# Mutating an antibody Fv against a DUF4625 domain-containing protein

The target is a DUF4625 domain-containing protein from an Ignavibacteriota bacterium.

Target sequence (residues written without a prefix): MKFVNFLLLFTFLLVTSCSNKPEPNLELFSPEAFAFDVGDYWEVNAEVYAKGFDYKESGDTVISKLVYWIDLVSPKGDTLKSIFDDSIEEYSNKVIPEMSLEAQLEIDTSYVKGNYKFIFNVKDDISKQKKSITAKFELE

Starting Fv (heavy chain H: and light chain L:, each numbered sequentially): VH: QVQLQESGPGLVKPSETLSLTCSVSGASNIYSPSIWIRQPAGKGLEWIGRFLSEDNIDYNPSLRSRVTMSVDTSKNQFSLKLTSVTAADTAVYYCARGKGYRVNHYTIDYWGQGTLVTVSS VL: DIQMTQSPATLSASVGDRVSITCRASQSISSLLAWYQQKPGKAPKLLIYKASTLQSGVPSRFSGSGSGSEFTLTISSLQPDDFAIYYCQQDYSYPYTFGQGTKVEIK

In silico complex, binder last:
């Protein structure tokens, strides 16, 4: 009788912690980038989608926040770090499944023609998870 | 919303080192360009330097021999050191963040409140 | 260093006036120029970047024009809130120099 009571106490202590919230799993997908010649420079538009980022609740409001910064890789492989950055903070009455991460940048004619890459570096400011993805474009 | 706050001693003796820290909070991205600007009383603005990354730091050539900038991403802070100060270094010092619109070109869209540093005996 | 020269140094005007401030660069800076407003005891505030692009939240009475080495900030109808010091800054190459400032004051 005394051993059964002791075992029940130990099992109750072991089952006191539970989480109902799914684990965040930041994923990036569908990278696109396009450059077009506007005469004195190229205008480059780029877009990446994110999902699986975390959220927090404040009253009836769900808050999600991503921060991102972009590195530029030249045709020779040289990297200019952090040439663009932005953040998106969304307030909603329900969980946001996806965000679009956009960038518009100008590249002047001192840059050689060829194949370039944007590296999108994305941080979920709630979960602290980080991921990166590449969007390719050509300066013609 | 991004918020920037300068901190450090308001009084520095001649020949010593001026040391300031900028704390970045709110919707912050510490990977944005980190900038220092100063303004002597009743005078114009002087650009001090811009930190983009460990491999990409630009200093005003007039200050290059005396200035060091650094970033601590774990604390969301960036710092300024200016050595061998004189009365001419008395100014309001601003920390700031850059906004990129063209590769390798930035404007300044967020400024700290500024902190007065006086160089006096 | 690229020298930025503003004119006039001081501009006296009345509410409702159209005012213009000129900024000249010592070399071509393309359109890589910003305008800032600074009130006493405050940090500068960005008004215009890329010579003519209005920063979000800035009233439409502010406009910028120019390219190369000559640029203009215009306030189409001066308001009481516009009495301040205005600075241009080139974003072309470091050191990213500022003009010496233009004070806009009540006539």

All structures and changes in binding described here are computed, not measured.

## Step 1: H:L52->Y + H:S53->D

H:L52->Y + H:S53->D, both in CDR-H2, is predicted to weaken binding relative to the starting design, our first parent. H:L52 only grazes S82, and the tyrosine grazes K81 instead. The aspartate brushes T79 and K81 without forming a salt bridge. Packing on V67 passes from H:N29 to H:S28. These contacts do not clearly explain the loss, and the parent stays.

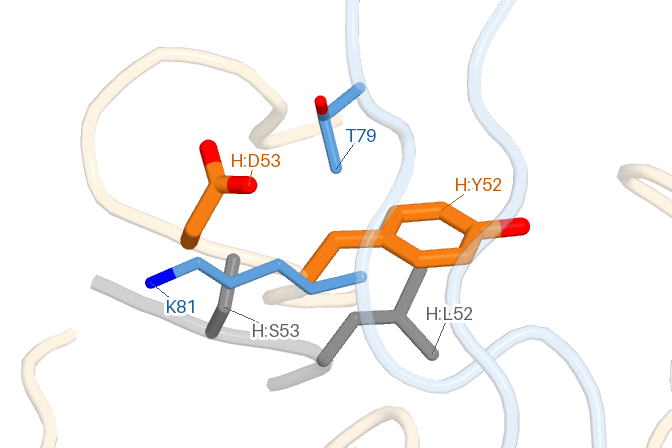
H:L52->Y + H:S53->D near T79 and K81, with old side chains in gray, new ones in orange and target residues in blue. Throughout, dashed lines are the polar contacts of just the one model drawn; the discussion ignores those that don't recur across predictions.

## Step 2: H:G26->S + H:L52->S

With H:G26->S + H:L52->S, computed binding goes up. In CDR-H1, H:G26 makes a backbone hydrogen bond to K65, whereas the serine merely brushes that residue. H:S52 lightly touches K81 and S82. A small polar side chain may suit this polar loop better than leucine, but no new contact accounts for the gain. Both mutations enter the parent.

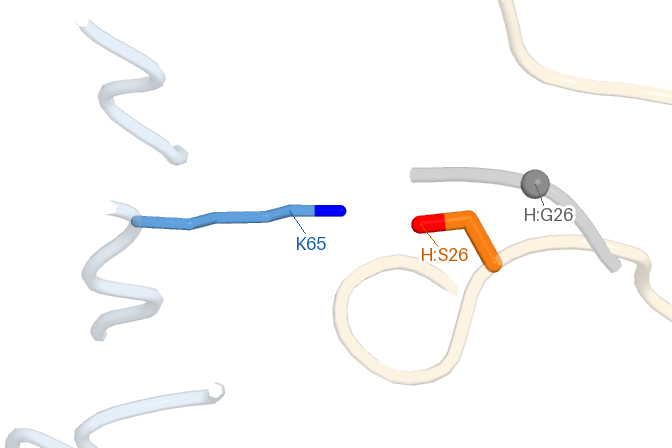
H:G26->S beside K65, with the old binder laid onto the new pose.

## Step 3: H:Y31->R + H:S53->Y

Computed binding goes down with H:Y31->R + H:S53->Y. Like the CDR-H1 tyrosine it replaces, the arginine packs on W69 and makes a backbone hydrogen bond to S82. H:Y53 rests against K81 and S82, adding contact without a net benefit. One possible cost is placing a positive charge near the lysine of that loop. Neither mutation is kept.

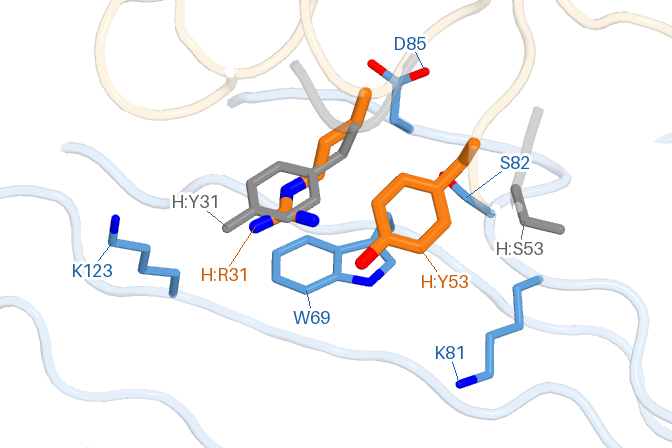
H:Y31->R + H:S53->Y with W69, K81, S82, D85 and K123.

## Step 4: H:S32->V + H:N104->Y

H:S32->V + H:N104->Y is predicted to weaken binding sharply, and the variant cannot be placed reliably on the target. In the parent, H:S32 hydrogen-bonds to D85, which a valine side chain cannot do. H:N104, in CDR-H3, lies against L80, where a ring may be hard to fit. Either change could be responsible, and both are dropped.

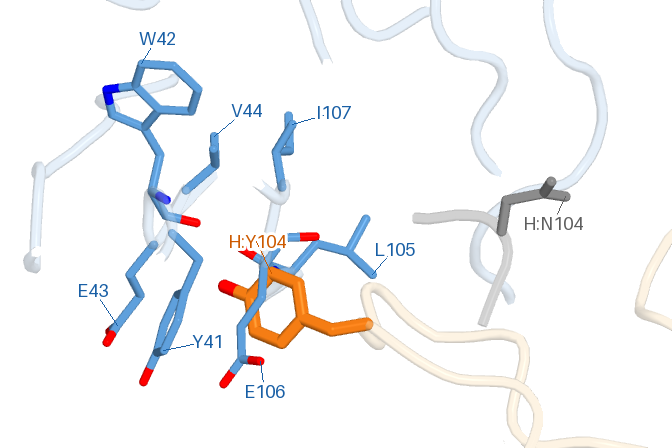
H:N104->Y with Y41 to V44 and L105 to I107, the variant laid onto the parent's pose.

## Step 5: H:N104->G + L:L32->Y

For H:N104->G + L:L32->Y, computed binding falls steeply. In CDR-L1, tyrosine gains a hydrogen bond to D108 where leucine has no steady contact. Glycine, however, only skims L80 and Y111, and the backbone hydrogen bond between H:Y101 and E106 disappears. Added flexibility in CDR-H3 may loosen its pairing with the target strand, though the light-chain change could also disturb it. The parent is unchanged.

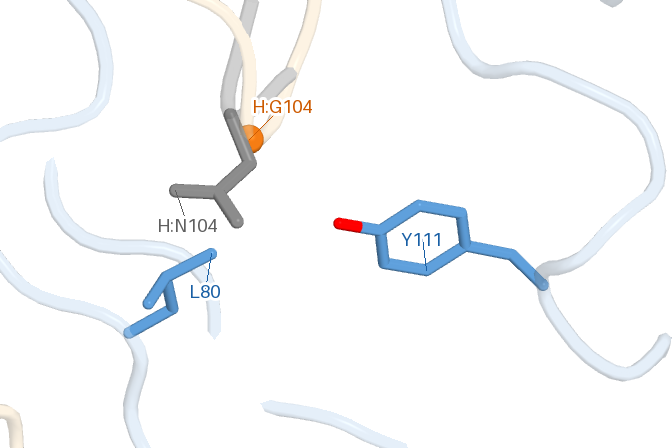
H:N104->G near L80 and Y111.

## Step 6: H:Y101->L + H:N104->D

The CDR-H3 pair H:Y101->L + H:N104->D is predicted to weaken binding greatly, leaving no dependable pose. H:Y101 bonds to E106 through its backbone, which leucine could also do, so the ring may help hold the loop in shape. Aspartate is close to asparagine in size but would put a charge against hydrophobic L80. The pair is discarded.

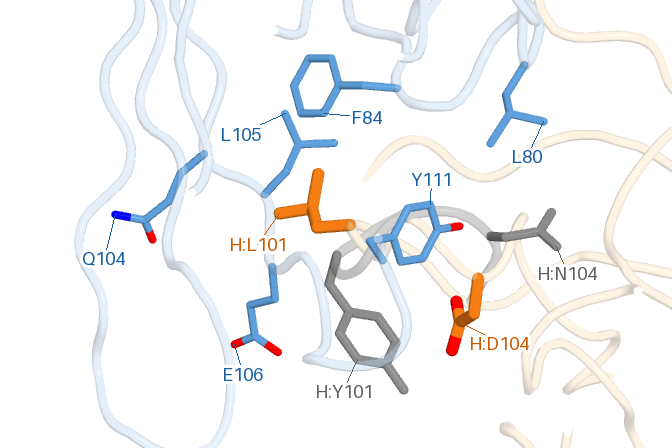
H:Y101->L + H:N104->D with L80, F84, Q104, L105, E106 and Y111.

## Step 7: H:Y31->F + H:N56->H

Computed binding drops far below the parent's with H:Y31->F + H:N56->H. The pose shifts, and phenylalanine keeps the backbone bond to S82 but packs on that residue instead of W69. In CDR-H2, histidine loses the contact H:N56 has with L80 and finds no lasting replacement. Giving up both packing sites plausibly matters, and the parent stands.

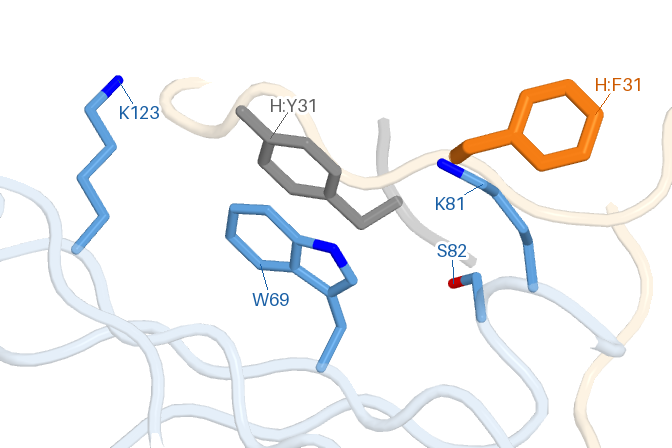
H:Y31->F with W69, K81, S82 and K123.

## Step 8: H:R102->Y + H:N104->W

H:R102->Y + H:N104->W sends computed binding sharply down, with no trustworthy complex. The parent's arginine, in CDR-H3, lies along Y41 and E106 and forms a salt bridge with the latter. Tyrosine cannot supply that charge, while tryptophan asks for much more room beside L80. Neither goes forward.

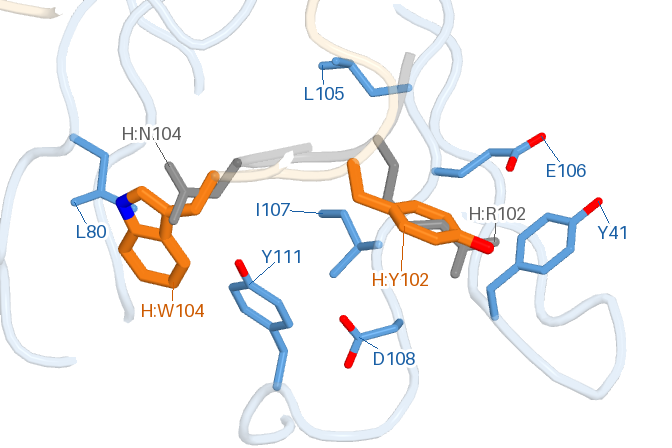
H:R102->Y + H:N104->W with Y41, L80, L105 to D108 and Y111.

## Step 9: H:Y31->I + H:Y101->Q

Together, H:Y31->I + H:Y101->Q are predicted to weaken binding severely. The pose is too uncertain to tell what becomes of the H:Y31 contacts with W69 and S82, or the H:Y101 bond to E106. Isoleucine branches next to the backbone and may fit poorly by W69, and glutamine removes the ring that may support CDR-H3. The parent remains.

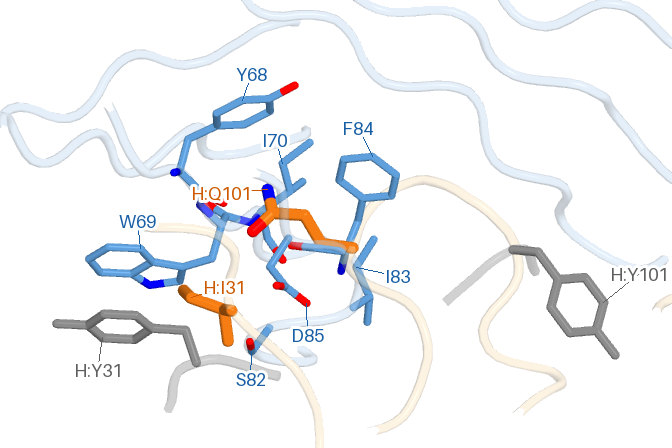
H:Y31->I + H:Y101->Q with Y68 to I70 and S82 to D85, the variant laid onto the parent's pose.

## Step 10: H:R102->M + H:N104->V

A large fall in computed binding follows H:R102->M + H:N104->V, and no convincing pose emerges. Methionine retains much of arginine's length but cannot form the salt bridge to E106. Valine might seem a good neighbor for L80, yet it lacks the amide that could be shaping the loop. Their effects cannot be separated, and both are set aside.

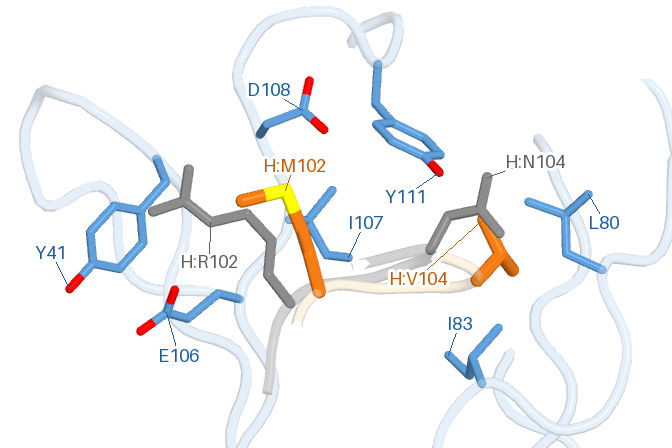
H:R102->M + H:N104->V with Y41, L80, I83, E106 to D108 and Y111.

## Step 11: H:Y31->I + H:S53->W

H:Y31->I + H:S53->W is predicted to weaken binding substantially. The Fv shifts so that tryptophan lies on V67, W69 and D85, while H:I31 leaves W69 and only grazes K65 and S87. H:E54 also meets W69, and hydrogen bonds form from H:S52 to S82 and from H:T73 to D125.

In exchange, H:S32 loses its bond to D85, and H:V103 comes away from L72 and Y111. The new contacts apparently cannot make up for unseating this valine from its hydrophobic site. The parent is retained.

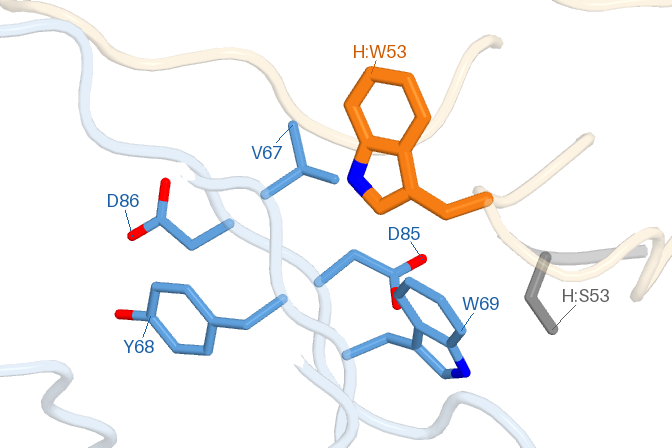
H:S53->W with V67, Y68, W69, D85 and D86, the old binder laid onto the new pose.

## Step 12: H:S26->A + H:Y101->V

With H:S26->A + H:Y101->V, computed binding goes down heavily and the pose is unresolved. H:S26 has only a glancing contact with K65, so the change beside E106 is the likelier cause. Leucine, glutamine and valine at H:101 all accompany a lost pose, though none is tested alone. Both mutations are dropped.

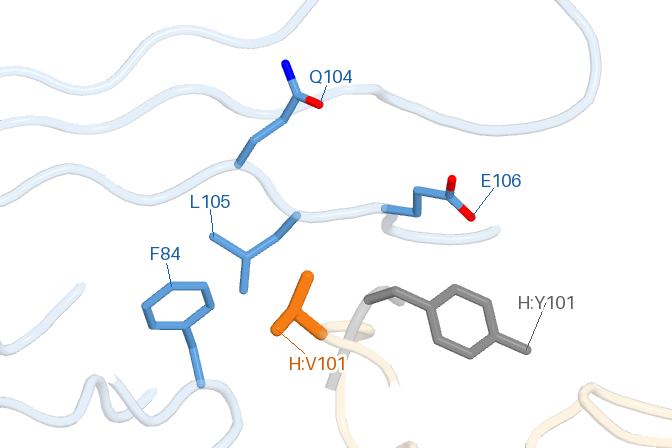
H:Y101->V with F84, Q104, L105 and E106.

## Step 13: H:S28->T + H:N104->F

H:S28->T + H:N104->F is predicted to weaken binding by a wide margin, again without a reliable pose. Threonine adds a methyl group where the CDR-H1 serine packs on V67, and phenylalanine brings a ring to L80. Small, large, charged and nonpolar replacements of H:N104 have all fared badly in their pairs, suggesting a specific role for asparagine beyond filling space. The parent does not change.

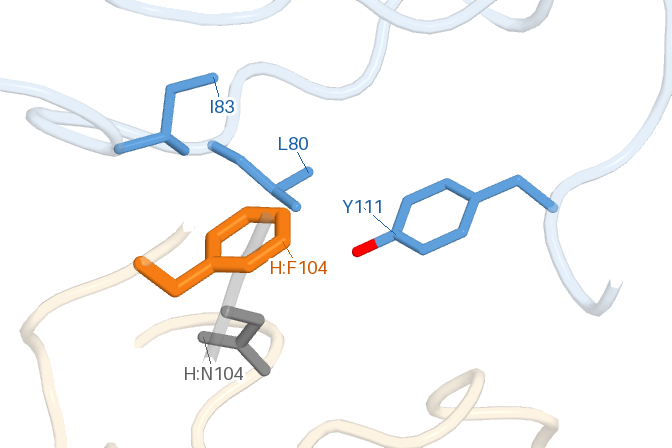
H:N104->F with L80, I83 and Y111.

## Step 14: H:Y31->L + H:G100->A

H:Y31->L + H:G100->A is predicted to strengthen binding. Leucine keeps the packing on W69, although the backbone bond to S82 is lost. In CDR-H3, glycine only skims I83, F84 and L105, whereas alanine packs against F84. H:S28 also gains a hydrogen bond to K65. The added methyl may fill a small hydrophobic gap and steady the loop, but the gain belongs to the pair, and both are kept.

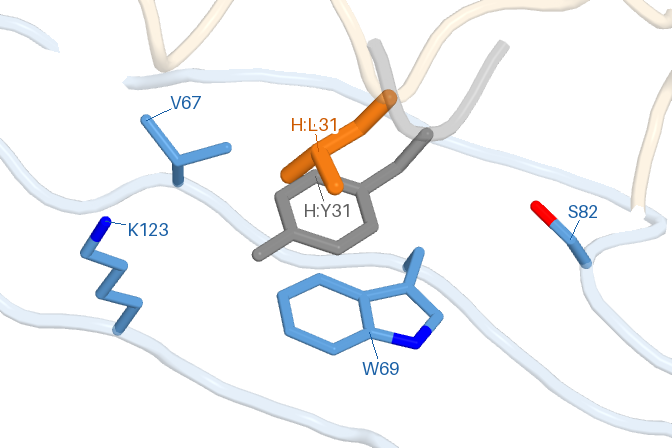
H:Y31->L with V67, W69, S82 and K123.

## The final design

The best design carries H:G26->S + H:Y31->L + H:L52->S + H:G100->A. Its computed binding is far stronger than the starting design's, and its interface is predicted with confidence.

Final Fv: VH: QVQLQESGPGLVKPSETLSLTCSVSSASNILSPSIWIRQPAGKGLEWIGRFSSEDNIDYNPSLRSRVTMSVDTSKNQFSLKLTSVTAADTAVYYCARGKAYRVNHYTIDYWGQGTLVTVSS VL: DIQMTQSPATLSASVGDRVSITCRASQSISSLLAWYQQKPGKAPKLLIYKASTLQSGVPSRFSGSGSGSEFTLTISSLQPDDFAIYYCQQDYSYPYTFGQGTKVEIK

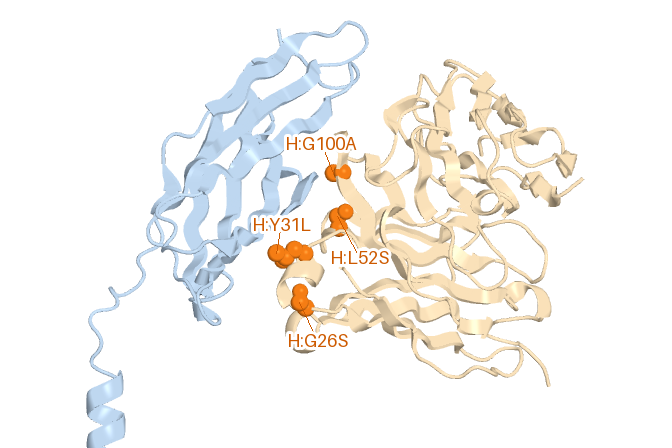
The final complex, with the target in pale blue, the binder in pale orange and side chains that differ from the start as orange spheres.

## What this target wants from a binder

The predictions favor a CDR-H3 that pairs with the target strand at E106 through the backbones of H:Y101 and H:V103. The valine supplies a compact hydrophobic side chain for L72, I83, I107 and Y111, and H:A100 adds a methyl against F84. Positive side chains meet the acidic residues: H:R102 and L:K50 pair with E106, and H:K99 with D86. The arginine also packs on Y41.

Around this core, the favored design has leucine at H:31 against W69 and small hydroxyl side chains at H:28 for K65 and V67 and at H:32 for D85. H:N56 rests on L80 and hydrogen-bonds to the backbone of K81, while serine is accommodated at H:26 and H:52.

The predictions argue against replacing H:Y101, H:R102 or H:N104, putting isoleucine at H:31, or placing a bulky or acidic residue at H:53. Because every mutation comes paired with another, these cautions are inferences. Extra peripheral contacts appear to be a poor trade when they cost CDR-H3 its backbone pairing or hydrophobic packing.